The target is a DUF4440 domain-containing protein from Candidatus Koribacter versatilis.

Target sequence: MSSVEDEIRRVEERLRIAQLHCDPKVLDQLLDERMLLLSDGQPYFAKARIMEMYAPHAGPHLKSIHWRDSKIINFGTAAIVICRGEYISDQFNISLEFMRFWLHKGGQWKLIAGTISQPTTD

Starting nanobody, numbered sequentially along the chain: EVKLVESGGGLVQPGGSLRLSCAASGSIDSLRVLGWYRQTPGKQRDLVADILFRFLIGYGDSVKGRFTISRDNTKNTVYLQMNSLKPEDTAVYYCYGRDRYGREYWGQGTQVTVSS

All structures here are computed, and each outcome is a prediction based on the modelled interface, not a measurement.

## Variant 1: I57Y

The mutation I57Y, in CDR2, leaves predicted affinity about the same. Ile57 only grazes the target, whereas tyrosine rests against the target's Gly59 and Pro60. The added loop contact brings no evident benefit, and isoleucine stays.

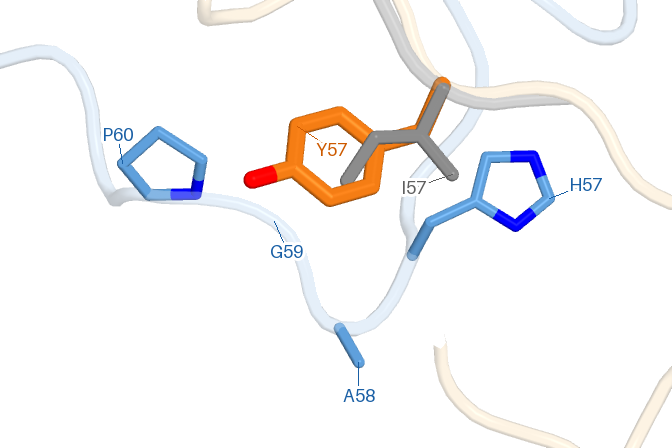
I57Y beside target Gly59 and Pro60, with the old side chain gray, the new one orange and target residues blue. Each close-up shows one of several predicted models, with close polar atoms joined by dashes; some don't hold up in repeat predictions, and the text doesn't count them.

## Variant 2: V33A

Predicted affinity is essentially unchanged by V33A, in CDR1. Neither valine nor alanine makes steady contact with the target, so trimming this side chain probably has little to disturb. Valine is retained.

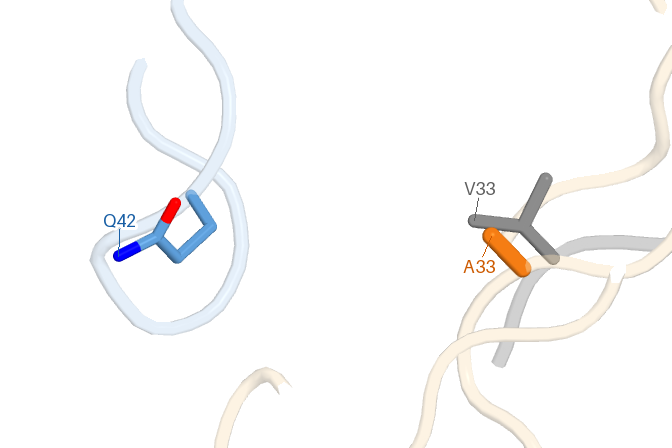
V33A near target Gln42.

## Variant 3: F55V

With F55V, in CDR2, predicted affinity is lower. Phe55 lies in a largely hydrophobic patch formed by the target's Pro60, Leu62, Tyr87, Phe92, Ile94 and Leu96. Valine reaches only Tyr87, Phe92 and Ile94. It is nonpolar too, but apparently too small to cover the patch, so phenylalanine stays.

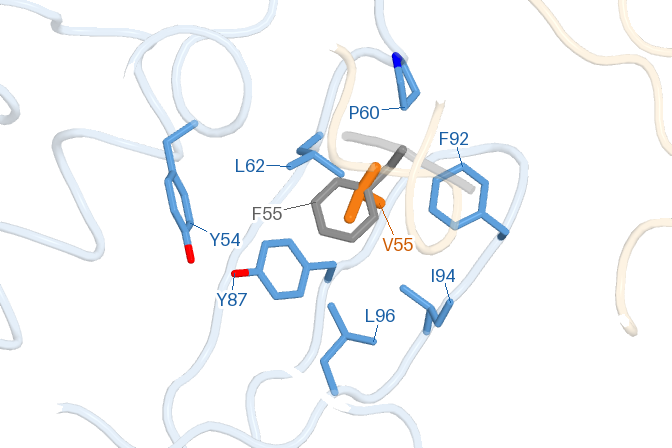
F55V among target Pro60, Leu62, Tyr87, Phe92, Ile94 and Leu96.

## Variant 4: L52M

L52M makes no real difference to predicted affinity. Leu52 leans on the target's Phe45, and methionine keeps that contact while also reaching Ser39. Either aliphatic side chain seems to suit the aromatic ring, and leucine is kept.

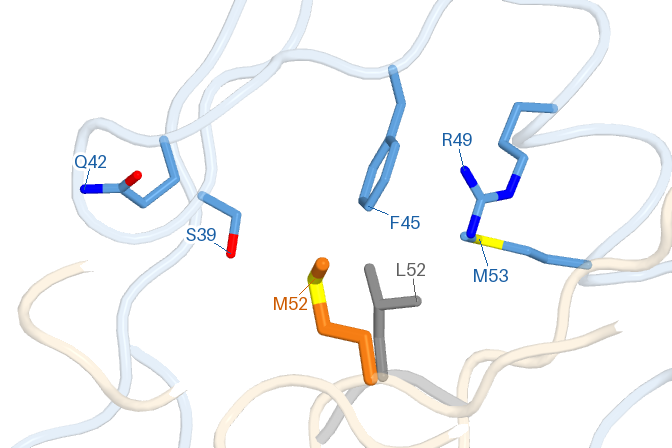
L52M near target Ser39 and Phe45.

## Variant 5: F53Y and R98K

Together, F53Y in CDR2 and R98K in CDR3 give higher predicted affinity. Phe53 sits against the target's Leu96, Ile116, Ser117 and Gln118. Tyrosine preserves most of this packing and adds hydrogen bonds to Ser39, Asp40 and the backbone of Ile116, as suits a hydroxyl-bearing ring at a partly polar site. Lys98 rests on the target's Gln42, which arginine only brushed. This variant alone cannot divide the credit, and both mutations are carried forward.

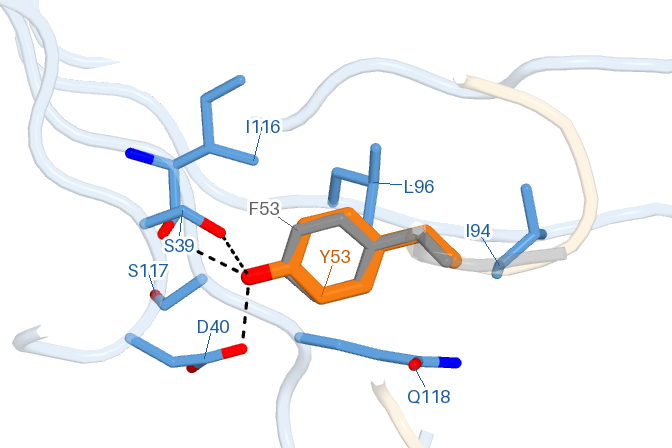
F53Y among target Ser39, Asp40, Leu96, Ile116 and Gln118.

## Variant 6: D50W

Predicted affinity is much lower with D50W, in CDR2. Asp50 forms a salt bridge with the target's Arg49, but the tryptophan variant cannot be placed reliably on the target. A bulky, uncharged ring may fit poorly in this polar spot. The mutation is discarded.

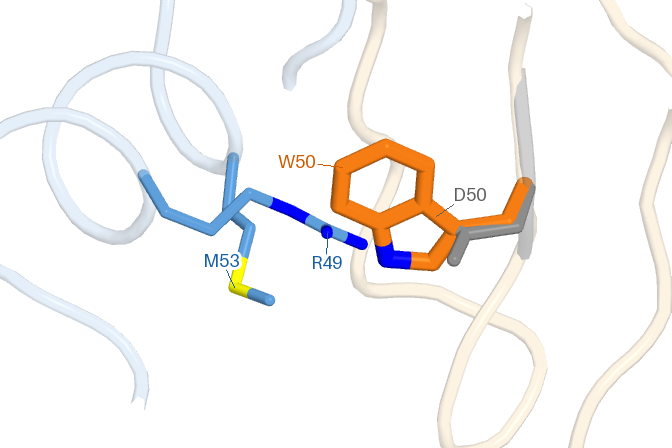
D50W near target Arg49 and Met53, with the variant overlaid on the earlier design's pose.

## Variant 7: F55E and Y59K

Combining F55E with Y59K gives much lower predicted affinity, and no dependable binding geometry emerges. Phe55 had covered the target's Pro60, Tyr87, Phe92 and Leu96, while Tyr59 had only skimmed Glu52. Putting a carboxylate on a hydrophobic patch is plausibly costly, but the two effects cannot be separated. Neither mutation is kept.

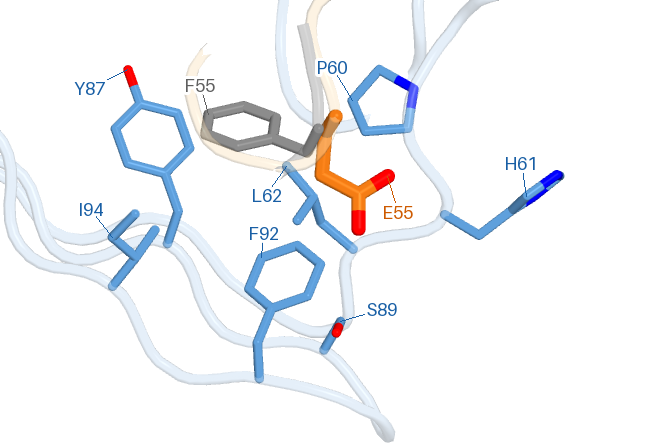
F55E near target Pro60, Tyr87 and Phe92, overlaid on the earlier design's pose.

## Variant 8: K98R

The reversion K98R leaves predicted affinity level with the best design so far. Lysine's packing against the target's Gln42 gives way to glancing contact with Gln42 and Pro43. Since this variant differs from the start only by F53Y, the tyrosine most likely explains the gain in variant 5. Lys98 remains.

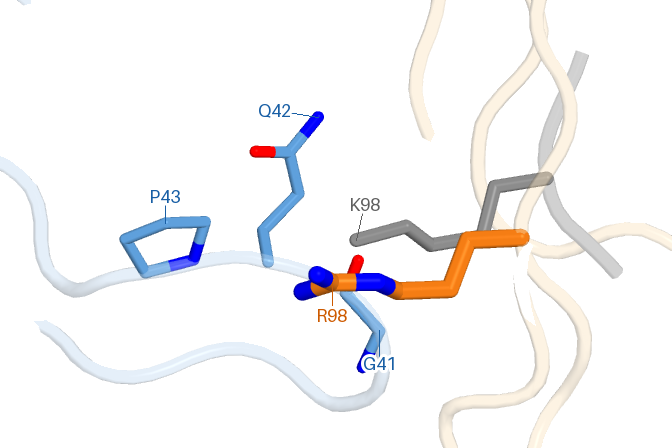
K98R beside target Gln42 and Pro43.

## Variant 9: Y53R and R54Y

The pair Y53R and R54Y yields much lower predicted affinity, with no trustworthy model of the complex. It replaces both the hydrogen-bonding ring of Tyr53 and the binder's Arg54, which lies against the target's Phe92. Either change could be responsible, and both are dropped.

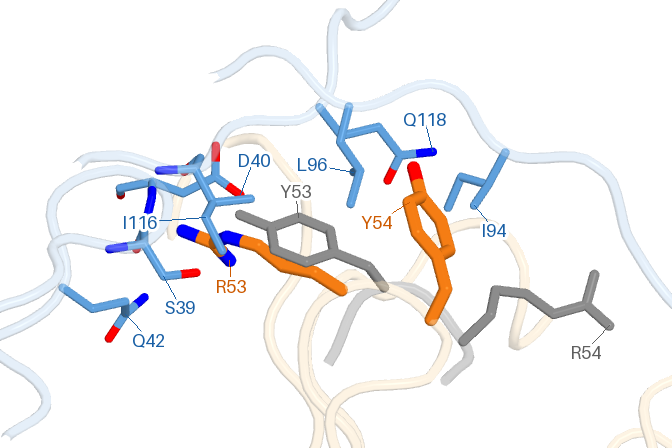
Y53R and R54Y, with target Ser39, Asp40, Leu96 and Ile116, overlaid on the earlier design's pose.

## Variant 10: F55W

F55W results in lower predicted affinity. Like phenylalanine, tryptophan meets the target's Pro60, Tyr87 and Phe92, but it trades Leu96 for Tyr54. With both a smaller and a larger side chain faring worse, the patch appears to match the shape of phenylalanine, which stays.

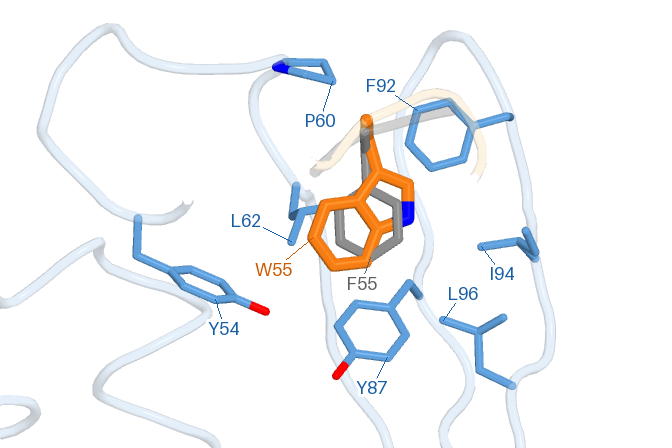
F55W among target Tyr54, Pro60, Tyr87, Phe92 and Leu96.

## Variant 11: Y53H

Little changes in predicted affinity with Y53H. Histidine keeps the hydrogen bond to the target's Ser39 and the packing against Asp40, Leu96 and Ile116. It loses the bonds to Asp40 and the Ile116 backbone but gains one to Gln118. A ring able to hydrogen bond seems to be what counts. Tyrosine is retained.

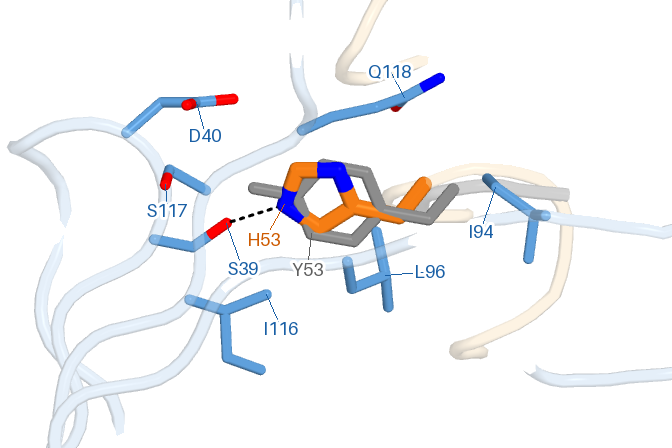
Y53H among target Ser39, Asp40, Ile116 and Gln118.

## Variant 12: G58Y

Predicted affinity is higher with G58Y, in CDR2. Glycine, lacking a side chain, scarcely reaches the target's Arg49 and Glu52, whereas tyrosine lies against both. The ring probably fills unused space along these long helix side chains. This becomes the best design so far.

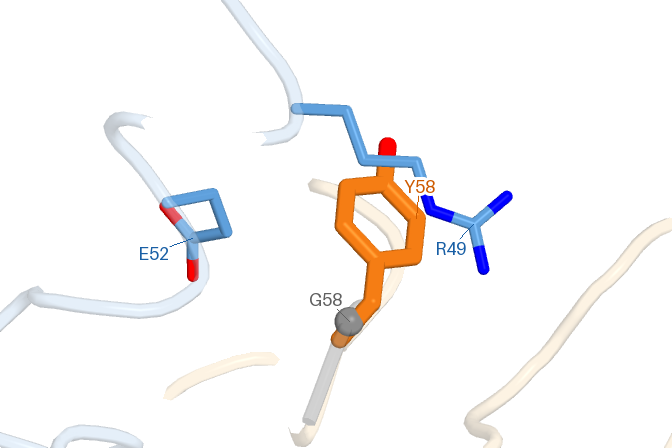
G58Y beside target Arg49 and Glu52.

## Variant 13: D50E

D50E gives higher predicted affinity and is carried forward. Aspartate's salt bridge to the target's Arg49 disappears, and the longer glutamate hydrogen bonds to Gln42 instead. The binder's Tyr58 also bonds to Gln42 while leaving Glu52, and Phe55 regains the target's Ile94. Other contacts are lost, including the bond from binder Tyr53 to target Ser39. The gain may come from the new network around Gln42, and the salt bridge is evidently dispensable.

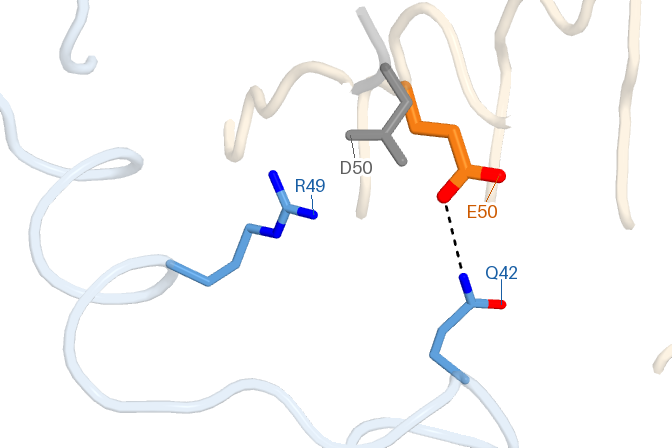
D50E with target Gln42 and Arg49.

## Variant 14: L56W

Introducing L56W in CDR2 leads to lower predicted affinity. Leu56 contacts the target's Met53 and Tyr54. Tryptophan keeps these, hydrogen bonds to Tyr54 and extends to Tyr87, Leu96, Phe98 and Ile116. However, the binder's Tyr53 loses its bond to the target's Ile116 backbone, and Phe55 loses Leu96. The large ring seems to gain contacts at its neighbors' expense, so leucine stays.

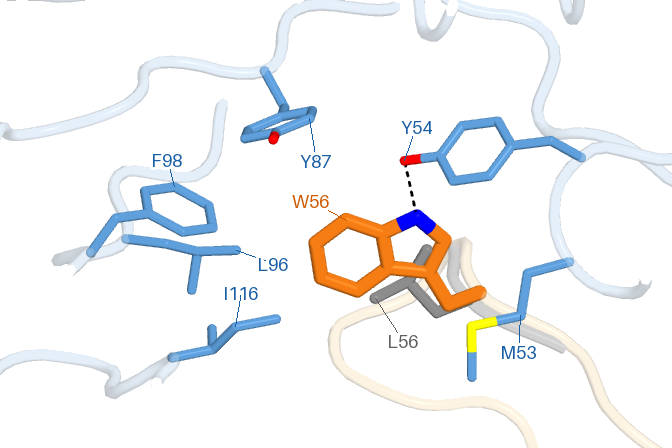
L56W among target Met53, Tyr54, Tyr87, Leu96, Phe98 and Ile116.

## Variant 15: Y58H

Under Y58H, predicted affinity is much lower. Histidine still touches the target's Phe45 and Arg49, but lacks tyrosine's contact with Met53 and its hydrogen bond to Gln42. The binder's Lys98 also loses its bond to Gln42, and a new salt bridge from binder Asp61 to target Arg49 does not compensate. Tyrosine's longer reach appears to matter, and it is kept.

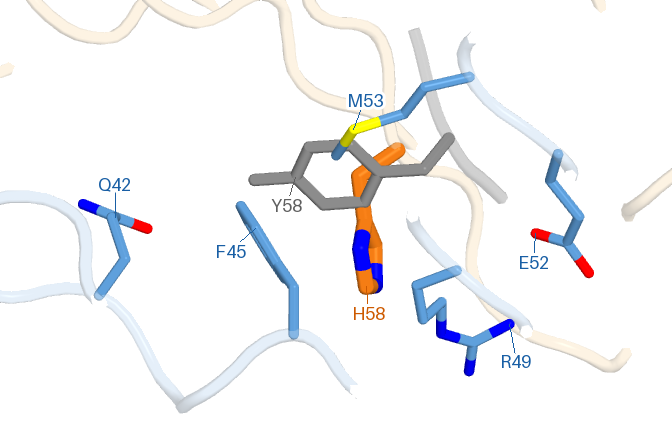
Y58H near target Gln42, Phe45, Arg49 and Met53.

## Variant 16: Y59W

Y59W also has much lower predicted affinity. The backbone of Tyr59 hydrogen bonds to the target's Arg49 and Glu52, and with tryptophan only the Arg49 bond survives. Binder Glu50 loses its bond to target Gln42, and framework Lys64 no longer rests against target Glu52. The bulkier ring may shift this stretch of the binder, so tyrosine remains.

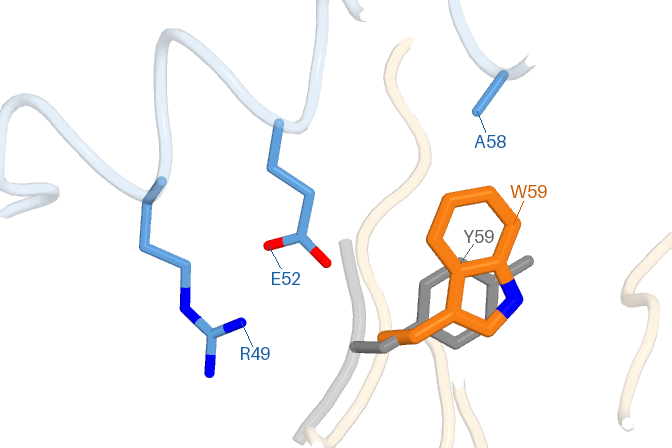
Y59W near target Arg49 and Glu52.

## Variant 17: Y53R and L56A

With Y53R and L56A together, predicted affinity is much lower and the binder's placement is uncertain. The variant gives up the Tyr53 ring and shortens the side chain that meets the target's Met53 and Tyr54. Y53R is shared with variant 9, which makes it suspect, but it is never tested alone. Both mutations are discarded.

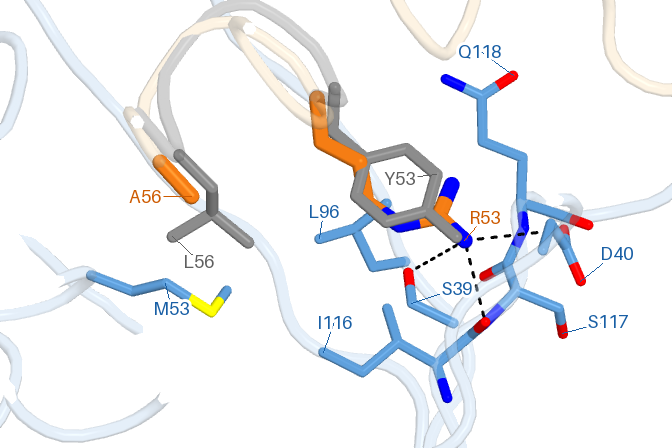
Y53R and L56A, with target Asp40, Met53, Leu96 and Ile116, overlaid on the earlier design's pose.

## Variant 18: L52H

Predicted affinity is lower for L52H. Histidine touches the target's Phe45 as leucine does, but the binder's Glu50 and Tyr58 both lose their hydrogen bonds to Gln42. A rigid, polar ring here may unsettle that network, and leucine stays.

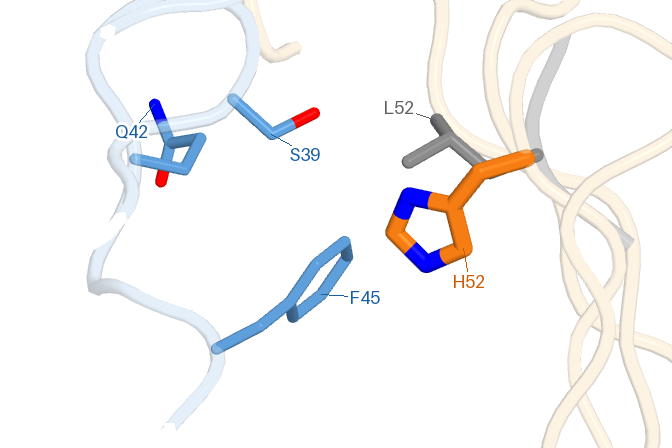
L52H near target Ser39, Gln42 and Phe45.

## What the predictions favor

The best design overall is variant 13, which carries D50E, F53Y, G58Y and R98K and has much higher predicted affinity than the start.

Final sequence: EVKLVESGGGLVQPGGSLRLSCAASGSIDSLRVLGWYRQTPGKQRDLVAEILYRFLIYYGDSVKGRFTISRDNTKNTVYLQMNSLKPEDTAVYYCYGKDRYGREYWGQGTQVTVSS

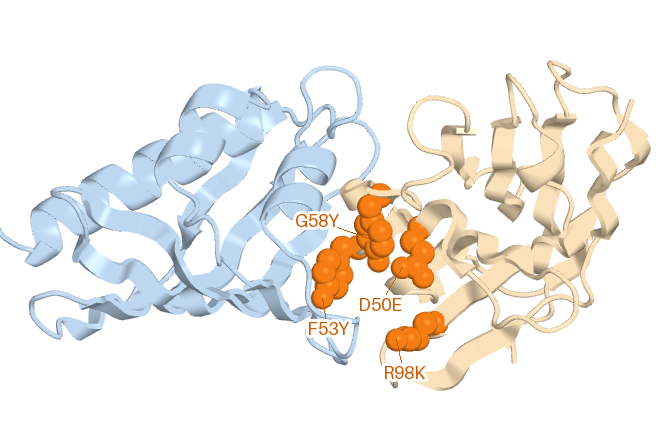
The final complex, with the target pale blue, the binder pale orange and side chains that differ from the start as orange spheres.

CDR2 carries most of the modelled interface. The predictions favor phenylalanine at binder position 55 for the hydrophobic patch around target Tyr87, Phe92 and Leu96, with leucine at 56 against target Met53 and Tyr54. Position 53 suits a hydrogen-bonding ring, tyrosine or histidine, near target Ser39, Asp40 and Ile116, while position 52 suits leucine or methionine against Phe45. Glutamate at 50 and tyrosine at 58 are favored, and both bond to target Gln42. The backbone of binder Tyr59 holds target Arg49 and Glu52. Outside CDR2, the binder's Arg32 and Lys64 form salt bridges with target Asp40 and Glu52 respectively, though neither is varied.

The predictions argue against tryptophan at 50, 55, 56 or 59, valine at 55, and histidine at 52 or 58. Glutamate at 55 and arginine at 53 are doubtful, though both appear only in paired mutations. Added contact is favored where it leaves the neighboring packing and hydrogen bonds largely intact.